Client: The target is a thioredoxin domain-containing protein from Blastocystis: MDYQKLFGATLASKNGPVPTSDLAGKVVGLYFSAHWCPPCRMFTPKLRQTYLQLKAAGKDFEVVFCSFDRSQRDFEEYFGTMPWLAVPFDREDLRQSLGNTFDVSGIPTLLLMDESGVYNSDGRTSVMMNPQGFPWK

The starting nanobody, numbered sequentially along its chain, is: EVQLQASGGGLVQPGGSLRLSCAASGISVNTGSMSWYRQAPGKQREVVATIKVTRKIKYQDSVEGRFTISRDMAKNTVYLQMNSLKPEDTAVYFCNARDIFNPDEEYWGQGTQVTVSS

This is the structural model for those sequences.
């Protein structure tokens, strides 16, 4: 997967923008979610726990949050609970095109991808049922 | 330049099987939405099977359970395995691609003839 074509040049982080090139060579979880979505709020803590465990184990895993929130404030509140990266909220064109590109029909949705493309379109179930199964190929 | 090369058609008896291949160049089958279409004489072209970039698959109702779409990323090729063929499956079969980075652009291969006749 060409991450720069998919996400553009920069991604949001808690410490300010980072270059999308930081994703090179990593497994990326593209996470469609929103703060107004109760199933999302139930899943996000589990993904956070798994992400932090994998980072502590030195695994090349990153999560990119693609928000379906309706305001910058709601995005910032929800993203503040996440330790990973996000598509910049002001890139509404990109957030919408990603949902269309990957035919996202509901949230939460976690797509797992690497250099070859999306290899698991049900990453939520993988994380919930087999959290030790990284990269869930 | 994007090219799609469809092959594997032929004449087969009812109940028989064929495997169609679509070799792609200039586009990756793992970053595209890949489809097979067919067109019978005097009819409009219709979608038969699609494999999406997420690996989700959709079939036309009349072929589900008989046809299987798959892809080989190493060979950059998409397949349509057609089992239990019926006379109504007689058509020219085309492969189609949409790149996730240029979604308004569609690419079409040359057709391959499938004839199901006793």
């Amino acid at each position: 997967m060409d991450y720069q074509k998919l996400f553009g040049a920069t991604l949001a982080s808690k410490n300010g923008p980072v270059p999308t090139s930081d994703l090179a060579g990593k497994v990326v979880g593209l996470y469609f979610s929103a703060h107004w979505c109760p199933p999302c709020r139930m899943f996000t803590p589990k993904l956070r726990q798994t992400y932090l465990q994998l980072k502590a184990a030195g695994k090349d895993f990153e999560v990119v949050f693609c928000s379906f929130d309706r305001s910058q404030r709601d995005f910032e509140e929800y993203f503040g609970t996440m330790p990973w990266l996000a598509v910049p909220f002001d890139r509404e064109d990109l957030r919408q095109s990603l949902g269309n590109t990957f035919d996202v029909s509901g949230i939460p949705t976690l797509l797992l991808m690497d250099e070859s493309g999306v290899y698991n379109s049900d990453g939520r179930t993988s994380v919930m049922m087999n959290p030790q199964g990284f990269p869930w190929k | 330049e994007v090219q799609l090369q469809a092959s594997g058609g032929g004449l087969v008896q009812p109940g028989g099987s064929l495997r169609l291949s679509c070799a792609a160049s200039g586009i990756s089958v793992n970053t595209g939405s890949m489809s097979w279409y067919r067109q019978a004489p005097g009819k409009q072209r219709e979608v038969v099977a699609t494999i999406k970039v997420t690996r989700k698959i959709k079939y036309q109702d009349s072929v589900e359970g008989r046809f299987t779409i798959s892809r080989d990323m190493a060979k950059n090729t998409v397949y349509l395995q057609m089992n239990s063929l019926k006379p109504e499956d007689t058509a020219v079969y085309f492969c189609n691609a949409r790149d996730i980075f240029n979604p308004d652009e569609e690419y079409w291969g040359q057709g391959t003839q499938v004839t199901v006749s006793s």

Consultant: Every structure and change in binding here is a prediction, not a measurement.

Client: Can you tell me whether V53L with K56Q damages the interface?

Consultant: Yes, predicted binding suffers. In the binder's CDR2, Val53 rests against target Phe102, while Lys56 only grazes target Ser121. The variant has no reliable bound structure, so its new contacts are unknown. The longer leucine may fit poorly beside the aromatic ring, but the lost charge could matter too. The starting sequence remains the working design.

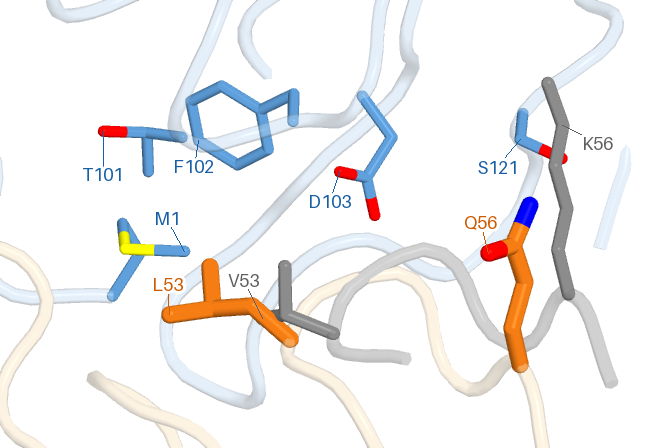
V53L and K56Q, with old side chains in gray, new ones in orange, and target residues including Phe102 and Ser121 in blue. These views use one predicted model apiece and draw its polar contacts as dashes; the discussion ignores those that don't recur across predictions.

Client: Would N30D, I100M and F101Y strengthen the binder's grip?

Consultant: No, they weaken the modelled grip and are dropped. In CDR3, Ile100 sits against target Met1 and Thr101, and Phe101 against target Lys5 and Leu6. CDR1's Asn30 just brushes target Ser116. With no dependable placement for the variant, I can't separate the added charge, the more flexible methionine and the new hydroxyl.

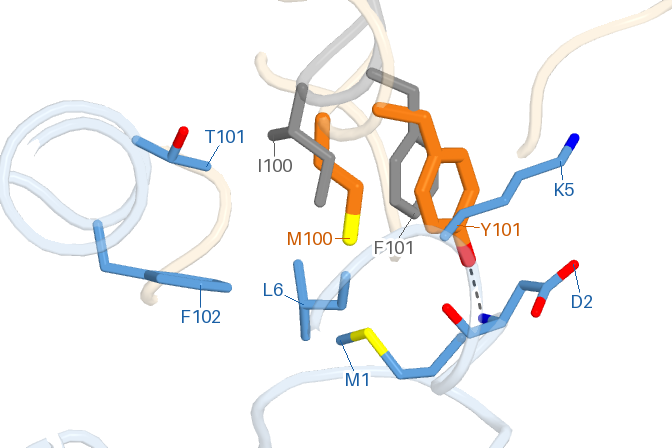
F101Y and I100M with target Met1, Lys5, Leu6 and Thr101.

Client: Do T54V and F101P cost us anything in binding?

Consultant: Yes, some predicted binding is lost, so we keep neither. CDR2's Thr54 leans on target Phe102, and valine swaps its hydroxyl for a methyl. Proline removes the aromatic ring lying on target Lys5 and Leu6 and constrains the CDR3 backbone. That seems the harsher change, though the new arrangement is uncertain.

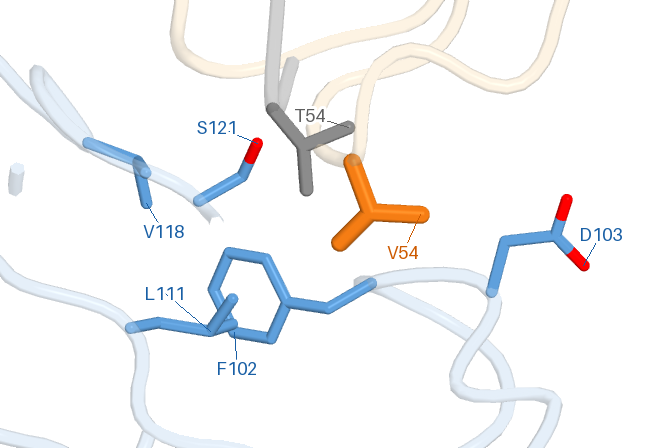
T54V with target Phe102, Asp103 and Val118.

Client: Would a variant with V53Y, I100Q and F101G bind more weakly than the working design, or more strongly?

Consultant: More weakly, the prediction says, and it is set aside. It has no convincing bound position. Tyrosine may crowd target Phe102, glutamine puts a polar group where isoleucine meets target Met1, and glycine leaves no side chain to cover target Lys5 and Leu6.

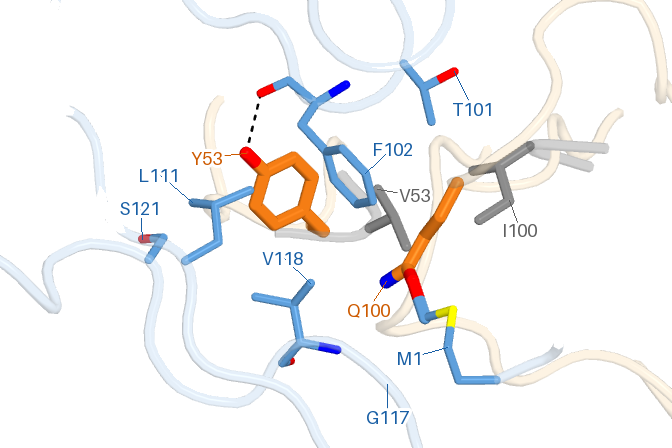
V53Y and I100Q with target Met1, Thr101 and Phe102.

Client: Tell me whether K52R, I100R and F101L leave binding better or worse.

Consultant: Worse, as modelled, so the working design stands. CDR2's Lys52 forms a salt bridge with target Asp103. Arginine keeps the charge but changes its geometry, and the structure is too uncertain to show whether the bridge survives. CDR3 may also suffer from a charge replacing Ile100 and a smaller side chain replacing Phe101.

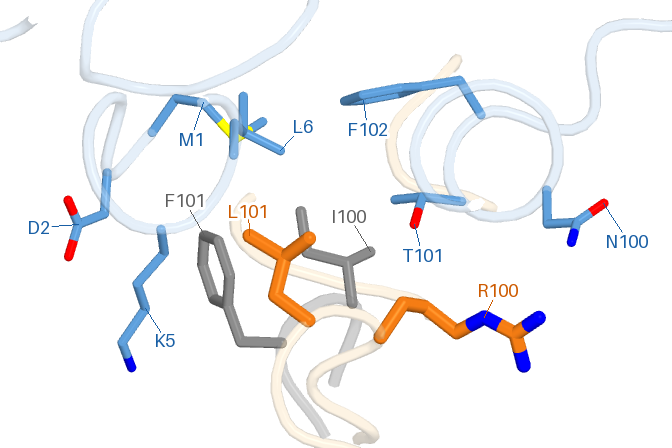
F101L and I100R with target Met1, Lys5, Leu6 and Thr101.

Client: Would you say R55Y, K56Y and F101M damage the interface?

Consultant: Yes, binding is expected to suffer, and they aren't kept. CDR2's Arg55 hydrogen-bonds to the backbone of target Val118 and lies against target Tyr119. No trustworthy new contacts emerge. Adjacent tyrosines may be unable to reproduce arginine's reach, while methionine lacks the flat face of binder Phe101.

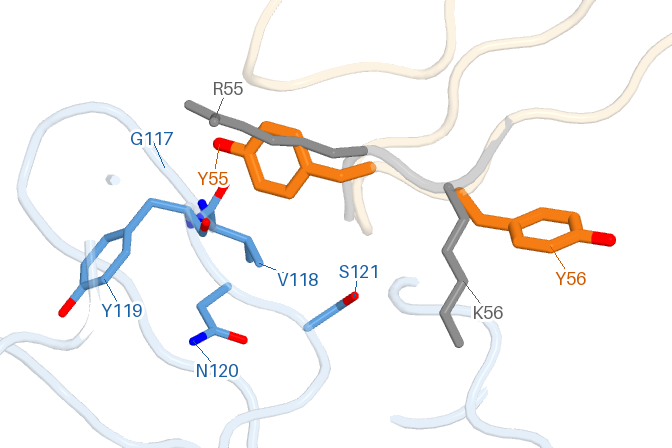
R55Y and K56Y laid onto the earlier design's pose, with target Val118, Tyr119 and Ser121.

Client: Would K56L with F101W tighten the grip?

Consultant: No, the computed grip loosens, and both are discarded. Binder Lys56 has little contact to lose at target Ser121, so I suspect tryptophan is too bulky where Phe101 meets target Lys5 and Leu6. Without a settled structure or separate variants, that is only an inference.

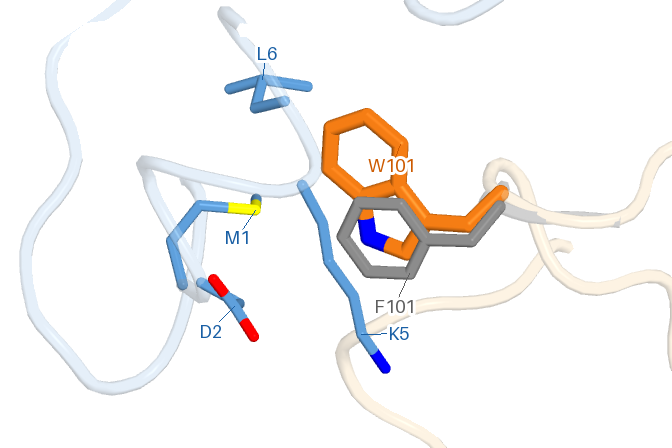
F101W laid onto the earlier design's pose, with target Met1, Asp2, Lys5 and Leu6.

Client: Is there a binding cost to R55Y with F101Q?

Consultant: Yes, a loss is predicted, so we stay with the starting sequence. The variant can't be placed reliably. It gives up both the arginine that bonds to target Val118 and the ring covering target Leu6, and polar glutamine is plausibly a poor partner for that leucine.

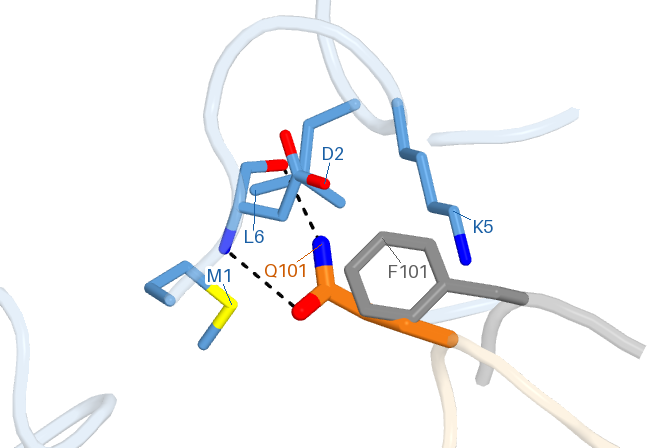
F101Q with target Met1, Asp2, Lys5 and Leu6.

Client: Would R55G, K56R and F101P make binding weaker or stronger?

Consultant: Weaker, by prediction, and none carries forward. Glycine removes the side chain reaching target Val118 and Tyr119, and proline again replaces the CDR3 aromatic ring. An arginine at binder position 56 apparently can't compensate, although where it would sit is unresolved.

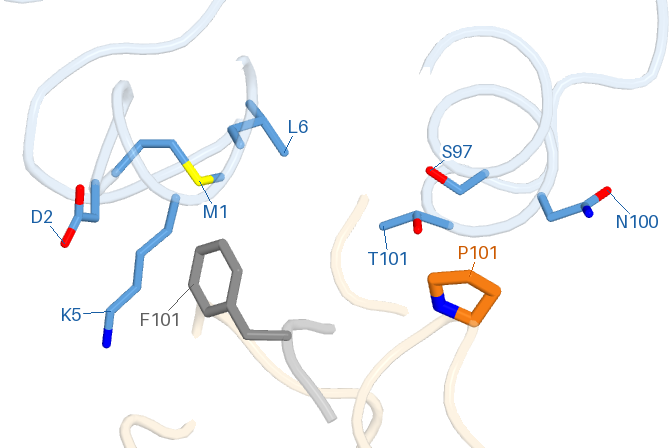
F101P laid onto the earlier design's pose, with target Lys5, Leu6 and Thr101.

Client: Do T54A, R55T and I100V leave us better or worse off?

Consultant: Worse, in computed binding, so they are dropped. Each shortens a contacting binder side chain: Thr54 at target Phe102, Arg55 at target Val118 and Tyr119, and Ile100 at target Met1 and Thr101. The replacements may fall short of their partners, but no clear structure confirms it.

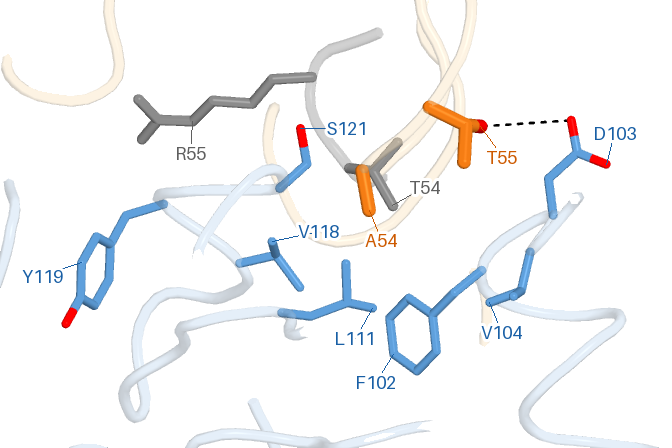
T54A and R55T with target Phe102, Val118 and Tyr119.

Client: Can you tell me whether T31L with F101Y harms the interface?

Consultant: No, predicted binding benefits greatly, and this becomes the working design. CDR1's Thr31 has no steady contact, whereas Leu31 settles against target Met1, a natural hydrophobic pairing. Binder Tyr101 still covers target Lys5 and Leu6, and now also touches Asp2 and hydrogen-bonds to its backbone. Binder Ile100 shifts from target Thr101 to Phe102. Both mutations plausibly help, but neither is isolated, and F101Y also appears in a losing variant with N30D and I100M.

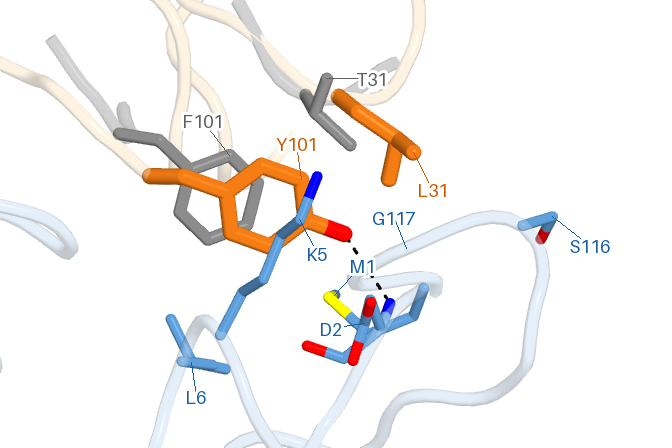
F101Y and T31L with target Met1, Asp2, Lys5 and Leu6.

Client: Would S28I, N102D and E105V strengthen the hold on the target?

Consultant: No, the modelled hold is far weaker, and the variant is rejected. Ser28 in CDR1 and Asn102 and Glu105 in CDR3 have no lasting target contacts, and the variant has no credible placement. The contacts don't explain this loss.

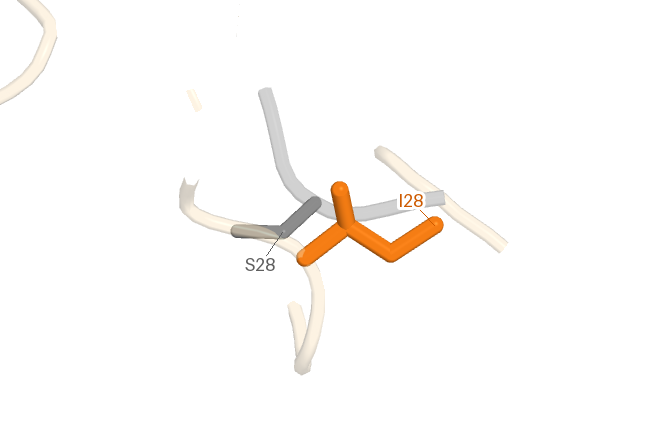
S28I, with no target residue close enough to be drawn.

Client: Do S28I, G32A and P103Q cost us any binding?

Consultant: No, they gain predicted binding, and all three join the working design. CDR3's Pro103 only skims target Thr101, while Gln103 rests against it, and binder Val53 now reaches that threonine too. CDR1 positions 28 and 32 make no steady contact before or after. Removing proline may let CDR3 settle closer, and alanine may stiffen CDR1, but the credit belongs to the set.

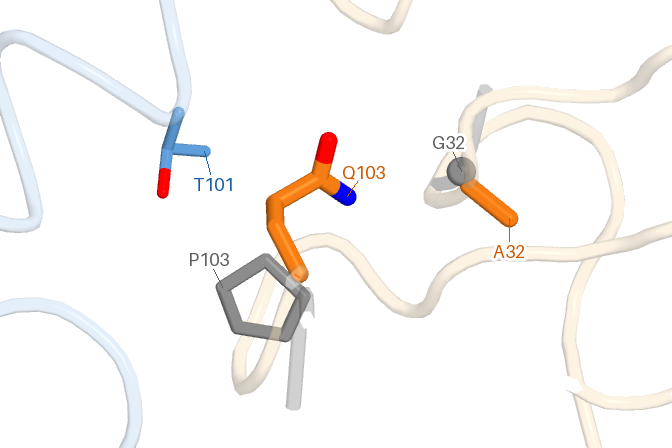
P103Q and G32A with target Thr101.

Client: Would the L31R, R55E and I100L variant bind more weakly or more strongly?

Consultant: Far more weakly, as computed, so it isn't kept. Its new contacts are unclear. Arginine brings charge where Leu31 meets target Met1, and glutamate can't donate a hydrogen bond to the target's Val118 backbone as arginine can. Leucine also reshapes the side chain touching target Met1 and Phe102. Any of these could contribute.

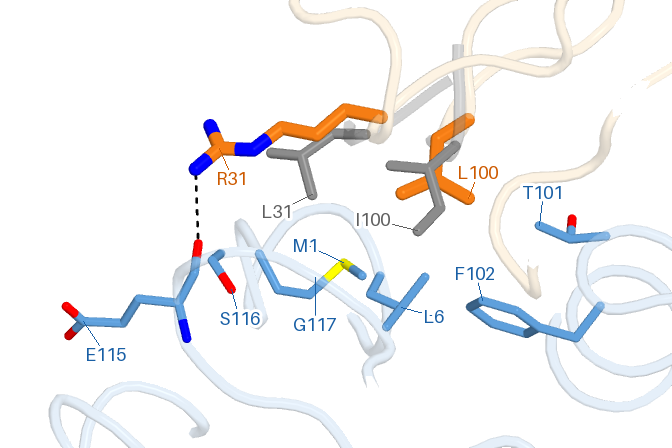
I100L and L31R with target Met1, Phe102 and Glu115.

Client: Tell me whether I100V with Y101V binds better or worse than the working design.

Consultant: Much worse, in the prediction, and both are discarded. No firm complex emerges. Valine is hydrophobic, but probably too short to replace binder Ile100 against target Met1 and Phe102, or binder Tyr101 across target Asp2, Lys5 and Leu6. It also lacks tyrosine's hydrogen-bonding hydroxyl.

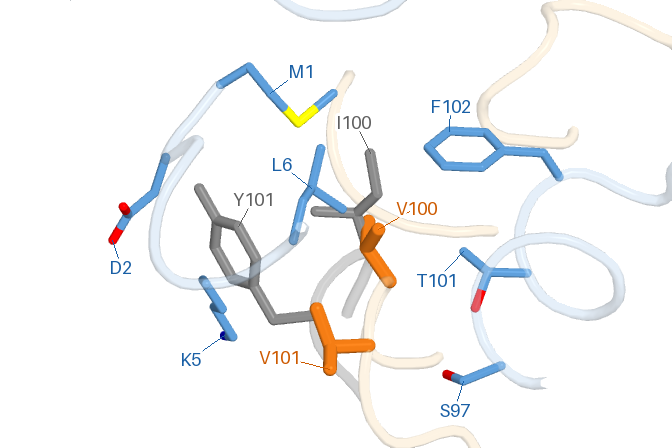
Y101V and I100V with target Met1, Asp2, Lys5, Leu6 and Phe102.

Client: Do you expect N30A, T54N and I100L to damage the interface?

Consultant: Yes, predicted binding suffers badly, so the working design stays. Binder Asn30 hardly reaches target Ser116, while Thr54 and Ile100 both press on target Phe102. A more polar asparagine and a differently branched leucine may spoil the fit around that ring, though the variant's structure is too doubtful to tell.

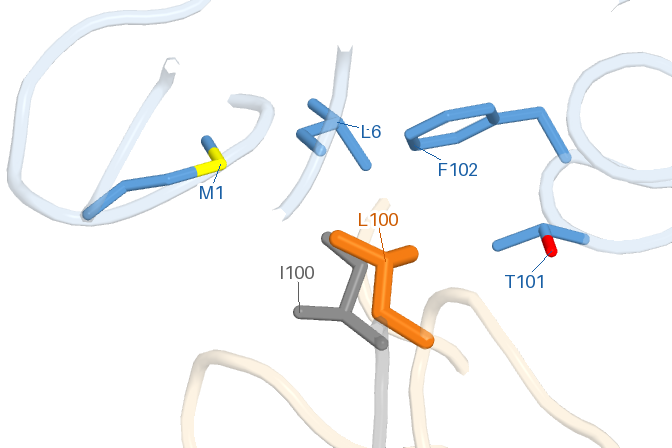
I100L laid onto the earlier design's pose, with target Met1, Leu6, Thr101 and Phe102.

Client: Would L31D with V53T give a stronger grip?

Consultant: No, the predicted grip weakens sharply, and neither is kept. Binder Leu31 lies against target Met1, but Asp31 only grazes Met1 and Asp2. Binder Val53 sits on target Thr101 and Phe102, but Thr53 merely brushes Phe102 and Val118. Binder Ile100 slips from target Phe102 back to Thr101, and added packing of binder Lys52 against target Asp103 doesn't compensate. Polar groups seem ill suited to these hydrophobic contacts, and target Asp2 may repel the new aspartate.

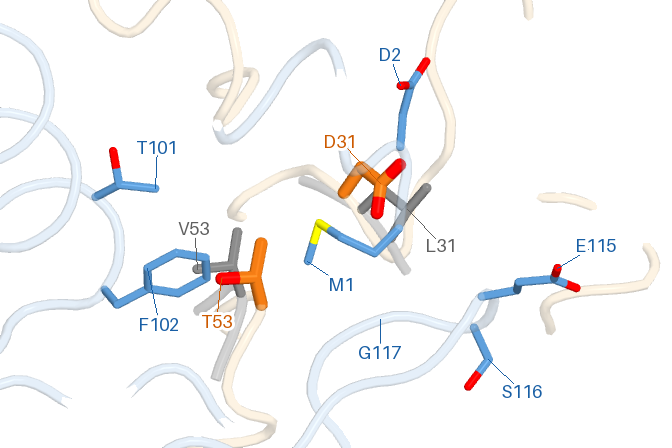
V53T and L31D with target Met1, Asp2, Thr101 and Phe102.

Client: Do R55L, Y101D and Q103R cost anything in binding?

Consultant: Yes, a large loss is predicted, with no reliable bound structure, so they are dropped. Leucine's side chain can't hydrogen-bond to target Val118, aspartate replaces the ring with a negative charge near target Asp2, and arginine may fit target Thr101 less well than glutamine. Their effects can't be separated.

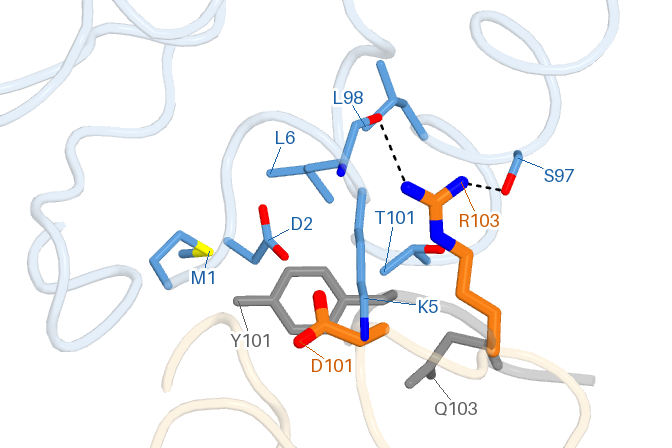
Y101D and Q103R with target Asp2, Lys5, Leu6 and Thr101.

Client: Which design comes out best overall?

Consultant: The one carrying S28I, T31L, G32A, F101Y and P103Q. It is predicted to bind far better than the start, with moderate confidence in its interface: EVQLQASGGGLVQPGGSLRLSCAASGIIVNLASMSWYRQAPGKQREVVATIKVTRKIKYQDSVEGRFTISRDMAKNTVYLQMNSLKPEDTAVYFCNARDIYNQDEEYWGQGTQVTVSS

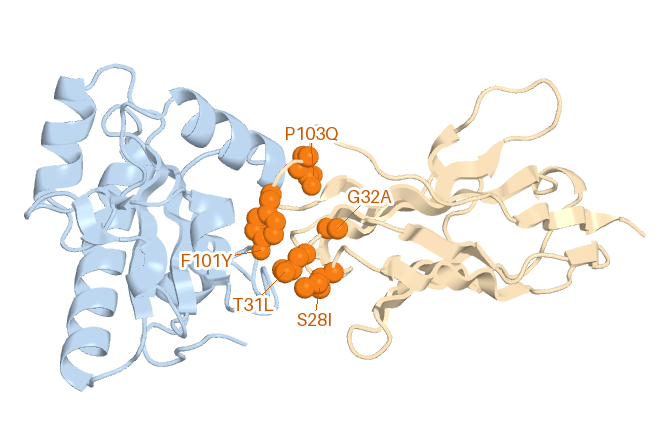
The whole final complex, with the target pale blue, the binder pale orange and side chains that differ from the start as orange spheres.

Client: So what does this target want from a binder?

Consultant: The predictions favor hydrophobic cover for target Met1 and Phe102, supplied by binder Leu31, Val53 and Ile100, with Thr54 alongside. At binder position 101 they favor tyrosine, at least in company with Leu31, lying across the target helix at Lys5 and Leu6 and bonding to the Asp2 backbone. The favored design also keeps Lys52 for its salt bridge to target Asp103, Arg55 for target Val118 and Tyr119, and Gln103 against target Thr101.

They disfavor polar or charged replacements at binder positions 31, 53 and 100, and losing the aromatic ring at 101. Every variant replacing Thr54, Arg55 or Ile100 fares worse, even with similar side chains. Because the mutations always come in groups, these preferences for individual positions remain inferences.